# Fitting a minibinder to ribosomal protein bL17

How can a small protein cover exposed hydrocarbon while accommodating the charges around it? This site on the large ribosomal subunit protein bL17, from Candidatus Gottesmanbacteria, sets leucine, phenylalanine and alanine among many lysines and arginines, whose oily stems end in positive charges.

Target sequence: MRHNVFGRKLSRDVKERKALFKNLISALVLEEKIRTTEAKARAIRSLAEKLVTRAKAGTVAARRQIASFLIHKETARKLVDVIAPRFISRPGGYTRIIKLGRRTGDNAEEVMMEWVDHGKVAEASKTQSVKDTKTKKEEKKK

Starting minibinder, 91 residues: GEKLQKEAIEFLEELAEEQREFIDPDTREEFDKFMDKLLKKLKKIDPNSENYKDEATEVFEKEFEKLRKKNPNFEDLFHLIIAAFQTFLNL

Computed backbone of the complex, before any changes:
Amino acid sequence: MRHNVFGRKLSRDVKERKALFKNLISALVLEEKIRTTEAKARAIRSLAEKLVTRAKAGTVAARRQIASFLIHKETARKLVDVIAPRFISRPGGYTRIIKLGRRTGDNAEEVMMEWVDHGKVAEASKTQSVKDTKTKKEEKKK
Amino acid sequence: GEKLQKEAIEFLEELAEEQREFIDPDTREEFDKFMDKLLKKLKKIDPNSENYKDEATEVFEKEFEKLRKKNPNFEDLFHLIIAAFQTFLNL
Repeated sequence: MRHNVFGRKLSRDVKERKALFKNLISALVLEEKIRTTEAKARAIRSLAEKLVTRAKAGTVAARRQIASFLIHKETARKLVDVIAPRFISRPGGYTRIIKLGRRTGDNAEEVMMEWVDHGKVAEASKTQSVKDTKTKKEEKKK
Repeated sequence: GEKLQKEAIEFLEELAEEQREFIDPDTREEFDKFMDKLLKKLKKIDPNSENYKDEATEVFEKEFEKLRKKNPNFEDLFHLIIAAFQTFLNL
């Protein structure tokens, strides 16, 4: 099999394809909402939810895999330490897609995709946490 | 491994079903045939191959190229699906 003729074209497309979803998922983690096409949002939802499920496992291996995928350390840390804990008791369905309507001159439906839990009230998520542990600083955020 | 292969197939089945709604009803049968053939070929890859991810990606890209030649209307959708698949394999 001639690797050079076939692989050359595919290698360039591979790099572009990898960057597409990595960038969109990173934006979803950082901004907690993204605006994109419905087709992209549904594909991202499958990936993002698998990432959350992996982050919920809390293992060193899972953290390493997520850090490798999400290039920026801050993004990986936010997913593992901030976003995933919101969904500990939820088996799935971590994102919602809100239709924004079609753009003029194209057939693609535009959507807003966001996490279903915004983490707005840390107090509720802390009720089971023992606040008497040395981490009273979580109440500082209030 | 067998776990990765099973997860990859399940991922593609889920994604294909989610994307199917965006396909013109007149061409859905061709999409379904493509996905069925792709999944069958992916199941034939040795799950313990050291090159599983590369072999799975190559199978996908070969089937995509055949479909692109026959029906270019799927091009944007297939770029989306293969990008998602490659992203999944590298998680």

Every structure and outcome here is computed: a prediction of the interface decides each comparison, and nothing is measured in an assay. Each candidate makes replacements in the best binder so far, the incumbent, and is judged against it.

## Where helices 1 and 4 meet the target

Binder E21 forms a salt bridge with target R42, and binder L80 rests against target F21, A39 and A43. What do E21V and L80E do together?

The candidate underperforms in silico and cannot be placed reliably. Losing a charge pair or burying a carboxylate could each be responsible.

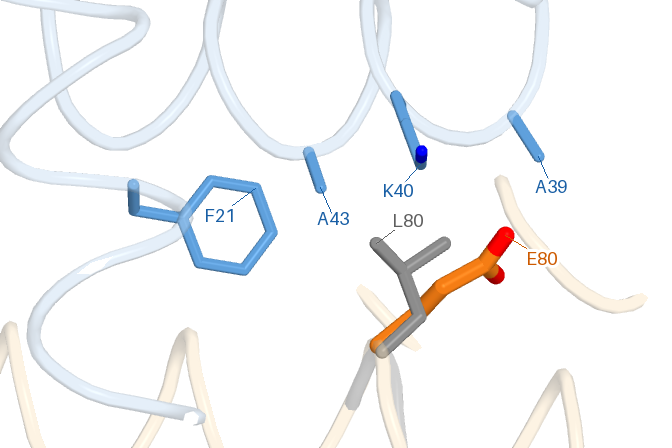
L80E on the earlier pose, with the old side chain gray, the new one orange, and target F21, A39, K40 and A43 blue. Each close-up shows one of several predicted models, with close polar atoms joined by dashes; only those that persist from model to model count as bonds in the text.

Binder F11 lies against target S46, L47 and K50, while binder L91 touches target L51 and F69 and makes a backbone hydrogen bond to R54. How do F11H and L91Q fare?

The predicted effect is negative, and the binding geometry is uncertain. Both replacements add polarity where hydrophobic packing probably matters.

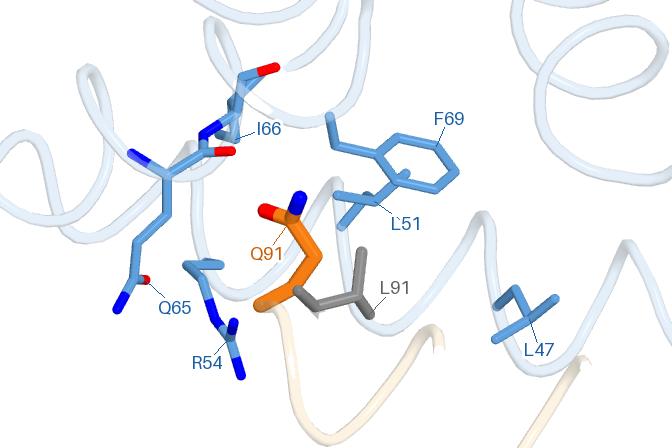
L91Q on the earlier pose, near target L51, R54 and F69.

E21D shortens the binder's partner for target R42, and A83Y enlarges an alanine that touches target R17 and F21. What follows?

This pair scores below the incumbent, with no dependable placement. Aspartate may fall short of the arginine, or tyrosine may lack room.

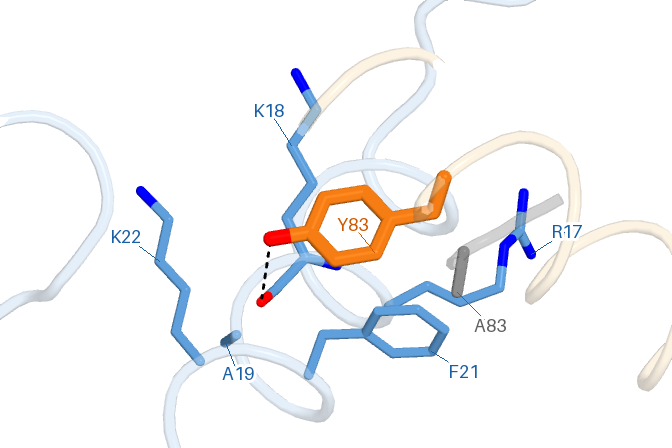
A83Y with target R17, K18, F21 and K22.

Binder L15 contacts target A43, and binder A84 contacts target F21. What comes of L15A with A84V?

The modelled interface deteriorates, leaving no trustworthy contacts to inspect. A gap at binder position 15 and a poor fit for branched valine are both plausible.

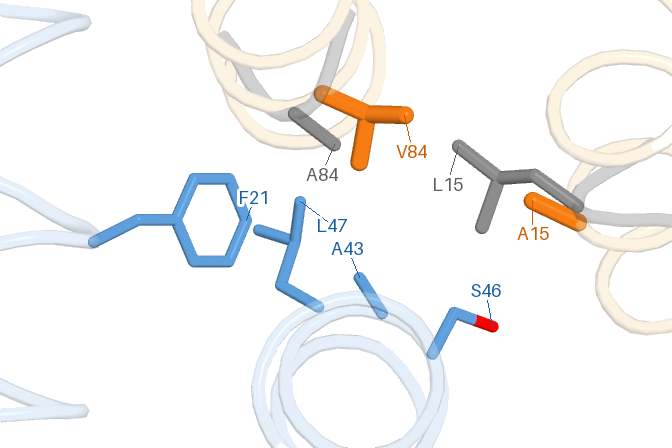
A84V and L15A on the earlier pose, with target F21, A43, S46 and L47.

Binder E18 grazes target R42 and S46, while binder F88 leans on target K50. What about E18A and F88Y?

They are predicted to be deleterious, and the complex is poorly defined. Removing an acid near arginine may cost attraction, or the added hydroxyl may be awkward to bury.

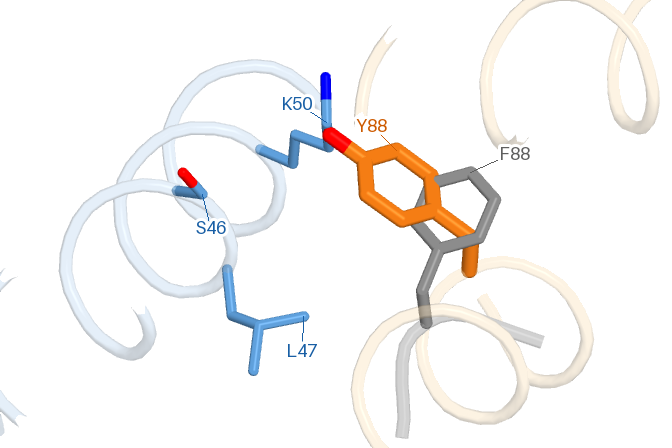
F88Y on the earlier pose, beside target S46, L47 and K50.

## Around the end of helix 4

Binder T87 touches target L47 and F69. What does T87L do alone?

It scores far above the starting design and becomes the incumbent. Leucine keeps those contacts and adds target K18, F21 and K22, probably because a longer, nonpolar side chain better fills the space between aromatic rings and lysine stems. Elsewhere, binder F64 meets target L10, while binder E14 loses its salt bridge to target K50 and binder L80 leaves target A43.

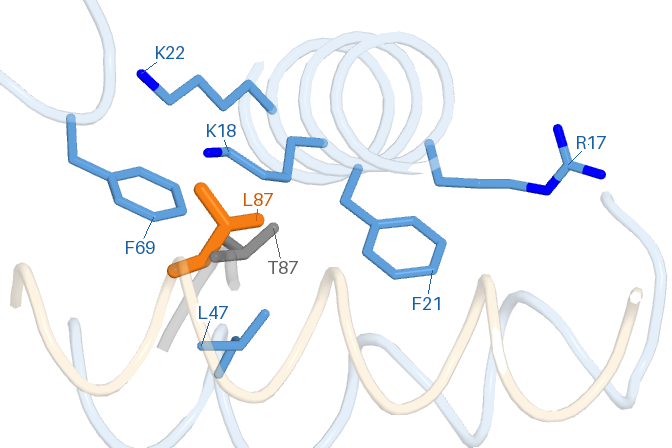
T87L among target K18, F21, K22, L47 and F69.

Binder F22 covers target E38 and R42, and binder L91 still meets target L51 and F69. How does F22L with L91Y compare?

It underperforms badly in silico. The binder sits differently, with L22 against target Q65 and Y91 against target R17, to which it also makes a backbone hydrogen bond. The original side chains may help set the binder's orientation.

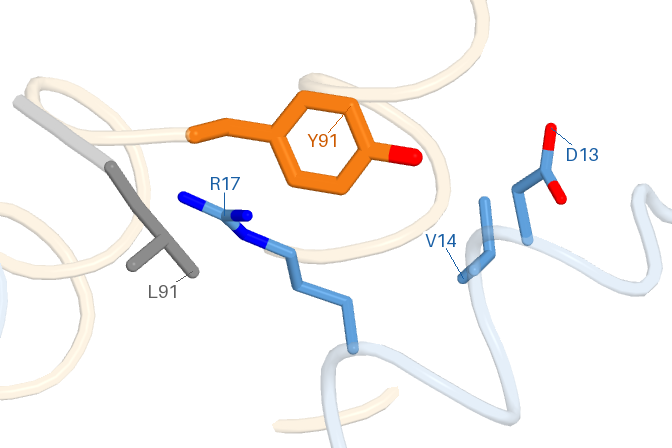
L91Y near target D13, V14 and R17, with the old binder overlaid on the new pose.

## Along helix 4 and its neighbors

Binder E65 has no persistent target contact, whereas binder H79 meets target L10, D13 and R17. What is the effect of E65D and H79I?

The modelled interface improves, and both replacements carry forward. I79 keeps histidine's partners and adds target V14. The pose shifts, breaking salt bridges from binder E18 and D76 to target R42 and R17, respectively. Better hydrophobic packing is a likely explanation, although D65, still without steady contact, could contribute indirectly.

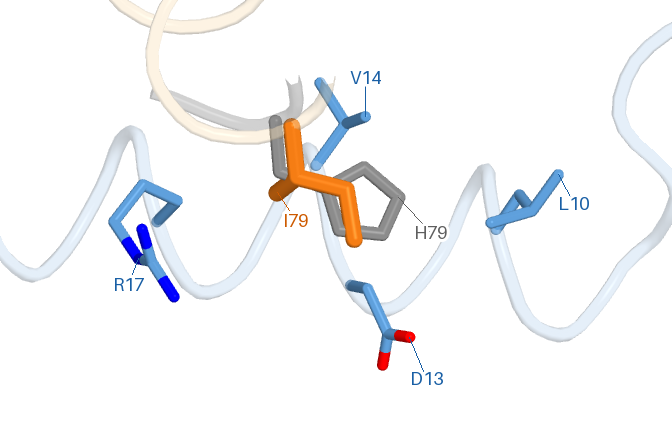
H79I with target L10, D13, V14 and R17.

Binder Q19 hydrogen-bonds to the backbone of target A39. Binder L91 now touches target L47, L51 and F69, with a backbone hydrogen bond to Q65. Where do Q19Y and L91H lead?

The predicted effect is strongly negative, and no convincing arrangement emerges. Tyrosine may be unable to reproduce glutamine's hydrogen bond, and histidine may suit the oily patch poorly.

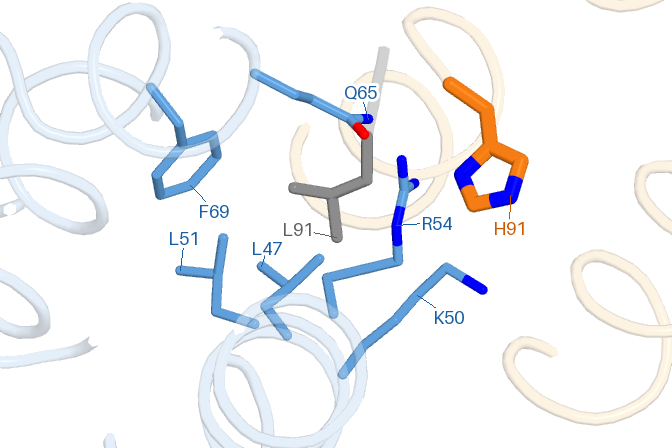
L91H on the earlier pose, near target L47, L51, Q65 and F69.

Binder E14 only brushes target S46, and binder L80 sits against target A39 and A43. How do E14F and L80N perform?

The candidate outperforms the incumbent in silico and takes its place. F14 settles against target S46, while N80 hydrogen-bonds to target R17 and contacts F21 and A43. In the shifted pose, binder F11 meets target K50 and binder E18 pairs with target R42, though binder R68 approaches the like charge of target K9. A neutral amide may suit this partly polar spot better than the earlier glutamate, but the benefit could also come from F14.

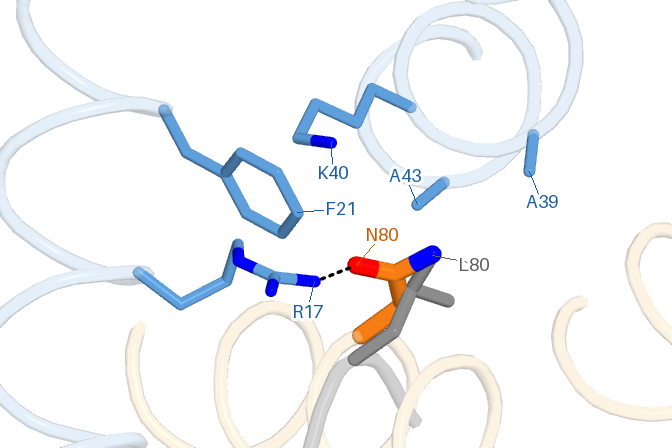
L80N with target R17, F21, A39 and A43.

## The surface around target L10 and F21

Binder F64 rests on target L10, and binder A84 on target F21. What happens with F64V and A84W?

The pair scores far below the incumbent and has no reliable docking position. Valine may surrender useful packing, while tryptophan may wedge the helices apart.

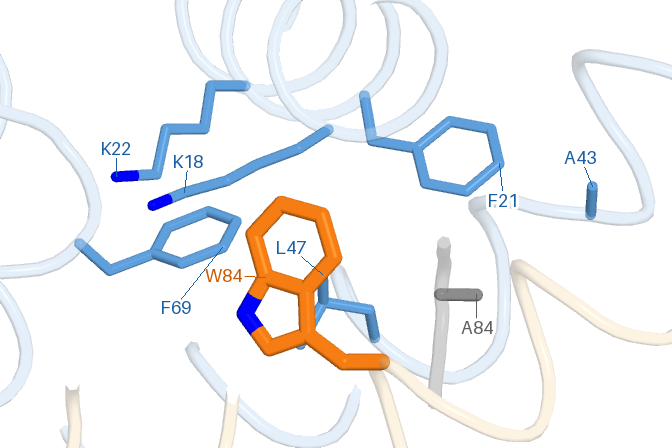
A84W among target F21, A43, L47 and F69.

Binder I79 spans target L10, D13, V14 and R17, and binder A83 meets target R17, K18 and F21. What if I79V accompanies A83L?

The modelled interface deteriorates sharply, and the binder's placement becomes uncertain. Valine may cover too little surface, or leucine, like tyrosine before it, may crowd binder position 83.

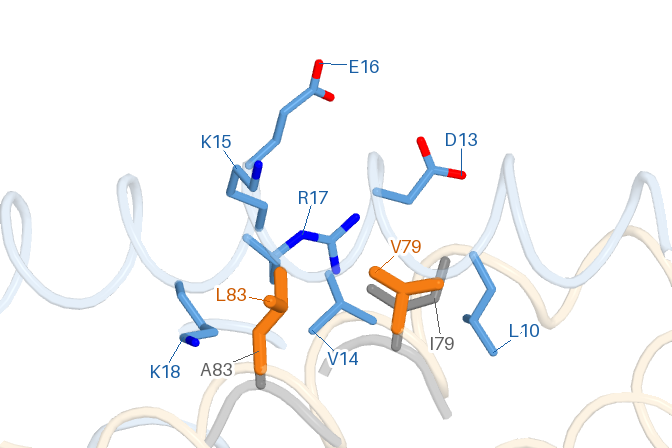
A83L and I79V on the earlier pose, with target L10, V14, R17 and K18.

Binder L15 and A84 still touch target A43 and F21, respectively. What results from enlarging both, through L15F and A84L?

The combination is predicted to be deleterious. F15 keeps target A43, L84 reaches target F21, A43, I44 and L47, and binder E7 gains a salt bridge to target R54. However, binder F11 loses target K50 and binder N80 loses target A43. Added bulk may disturb neighboring packing, but the contacts do not clearly explain the result.

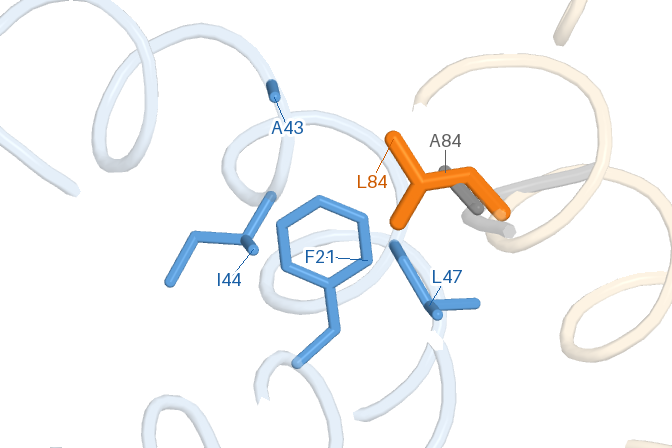
A84L with target F21, A43, I44 and L47.

## The edges of the interface

Binder D76 forms a salt bridge with target R17, and binder I82 touches target L10 and V14. What do D76E and I82L bring?

They are predicted to be neutral, so the incumbent stays. E76 keeps the bridge, and L82 retains target V14 while trading L10 for F6. Similar chemistry seems to do a similar job.

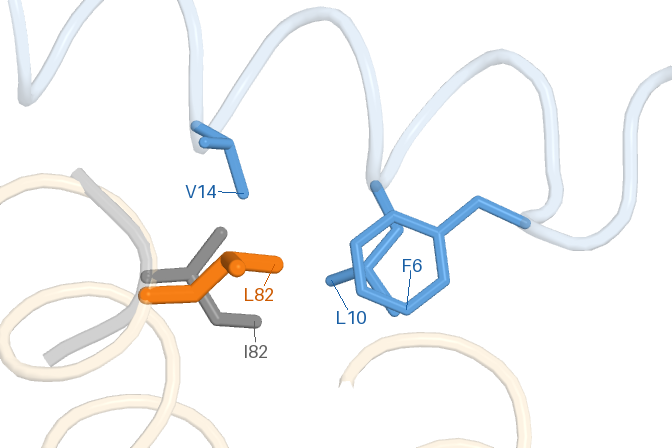
I82L beside target F6, L10 and V14.

Binder N90 makes no lasting contact with the target. How does N90Q fare?

It scores about level with the incumbent and is not retained. Glutamine just skims target K18 and K22, probably too lightly to matter.

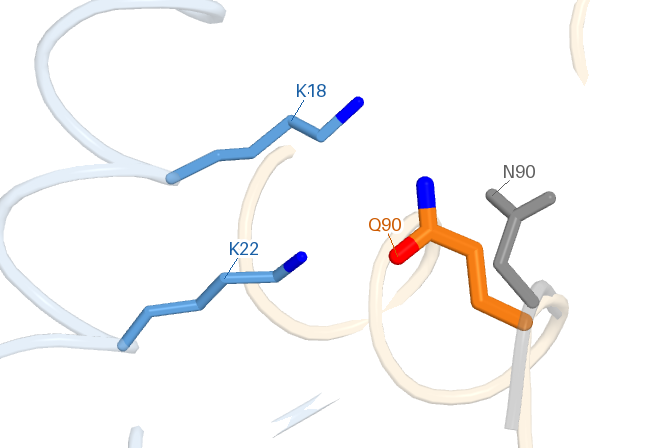
N90Q near target K18 and K22.

Binder E61 touches target L10, and binder L91 contacts target L51 and F69, with backbone hydrogen bonds to R54 and Q65. What follows from E61Q and L91R?

The predicted effect is large and negative, with no credible bound arrangement. Arginine may be repelled by target K50 and R54, and neutralizing the glutamate may reduce attraction to this basic surface.

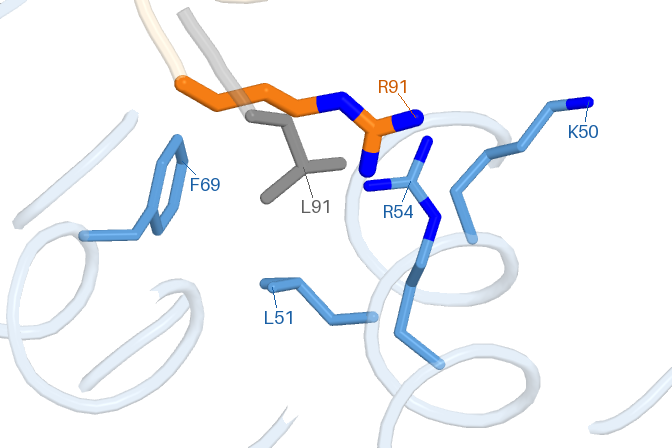
L91R on the earlier pose, with target K50, L51, R54 and F69.

## The interface as a whole

The best design carries E14F, E65D, H79I, L80N and T87L. It scores far above the start, and its interface is predicted with confidence.

Final sequence: GEKLQKEAIEFLEFLAEEQREFIDPDTREEFDKFMDKLLKKLKKIDPNSENYKDEATEVFEKEFDKLRKKNPNFEDLFINIIAAFQLFLNL

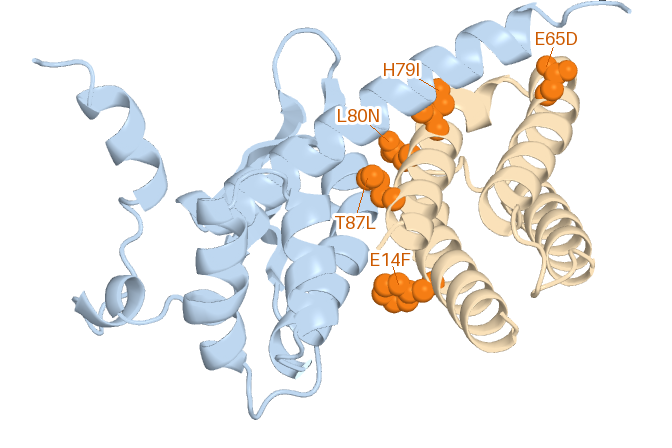
The final complex, with the target pale blue, the binder pale orange and side chains that differ from the start as orange spheres.

The predictions favor aliphatic packing along binder helix 4. The clearest case is L87, tested alone, which reaches target F21, L47 and F69. Paired replacements support I79 against target L10 and V14, and a neutral N80 beside target R17 together with an aromatic F14 over target S46.

The favored model also keeps hydrophobic binder F11, L15, F22, F64 and F88, the hydrogen bond from Q19, and acidic E18, E21 and D76 facing target arginines. Conservative replacements at binder positions 76, 82 and 90 appear tolerated.

Although the evidence comes from paired replacements, the predictions argue against enlarging binder A83 or A84, putting an acid at position 80, or exchanging L91 for a polar, aromatic or positively charged side chain.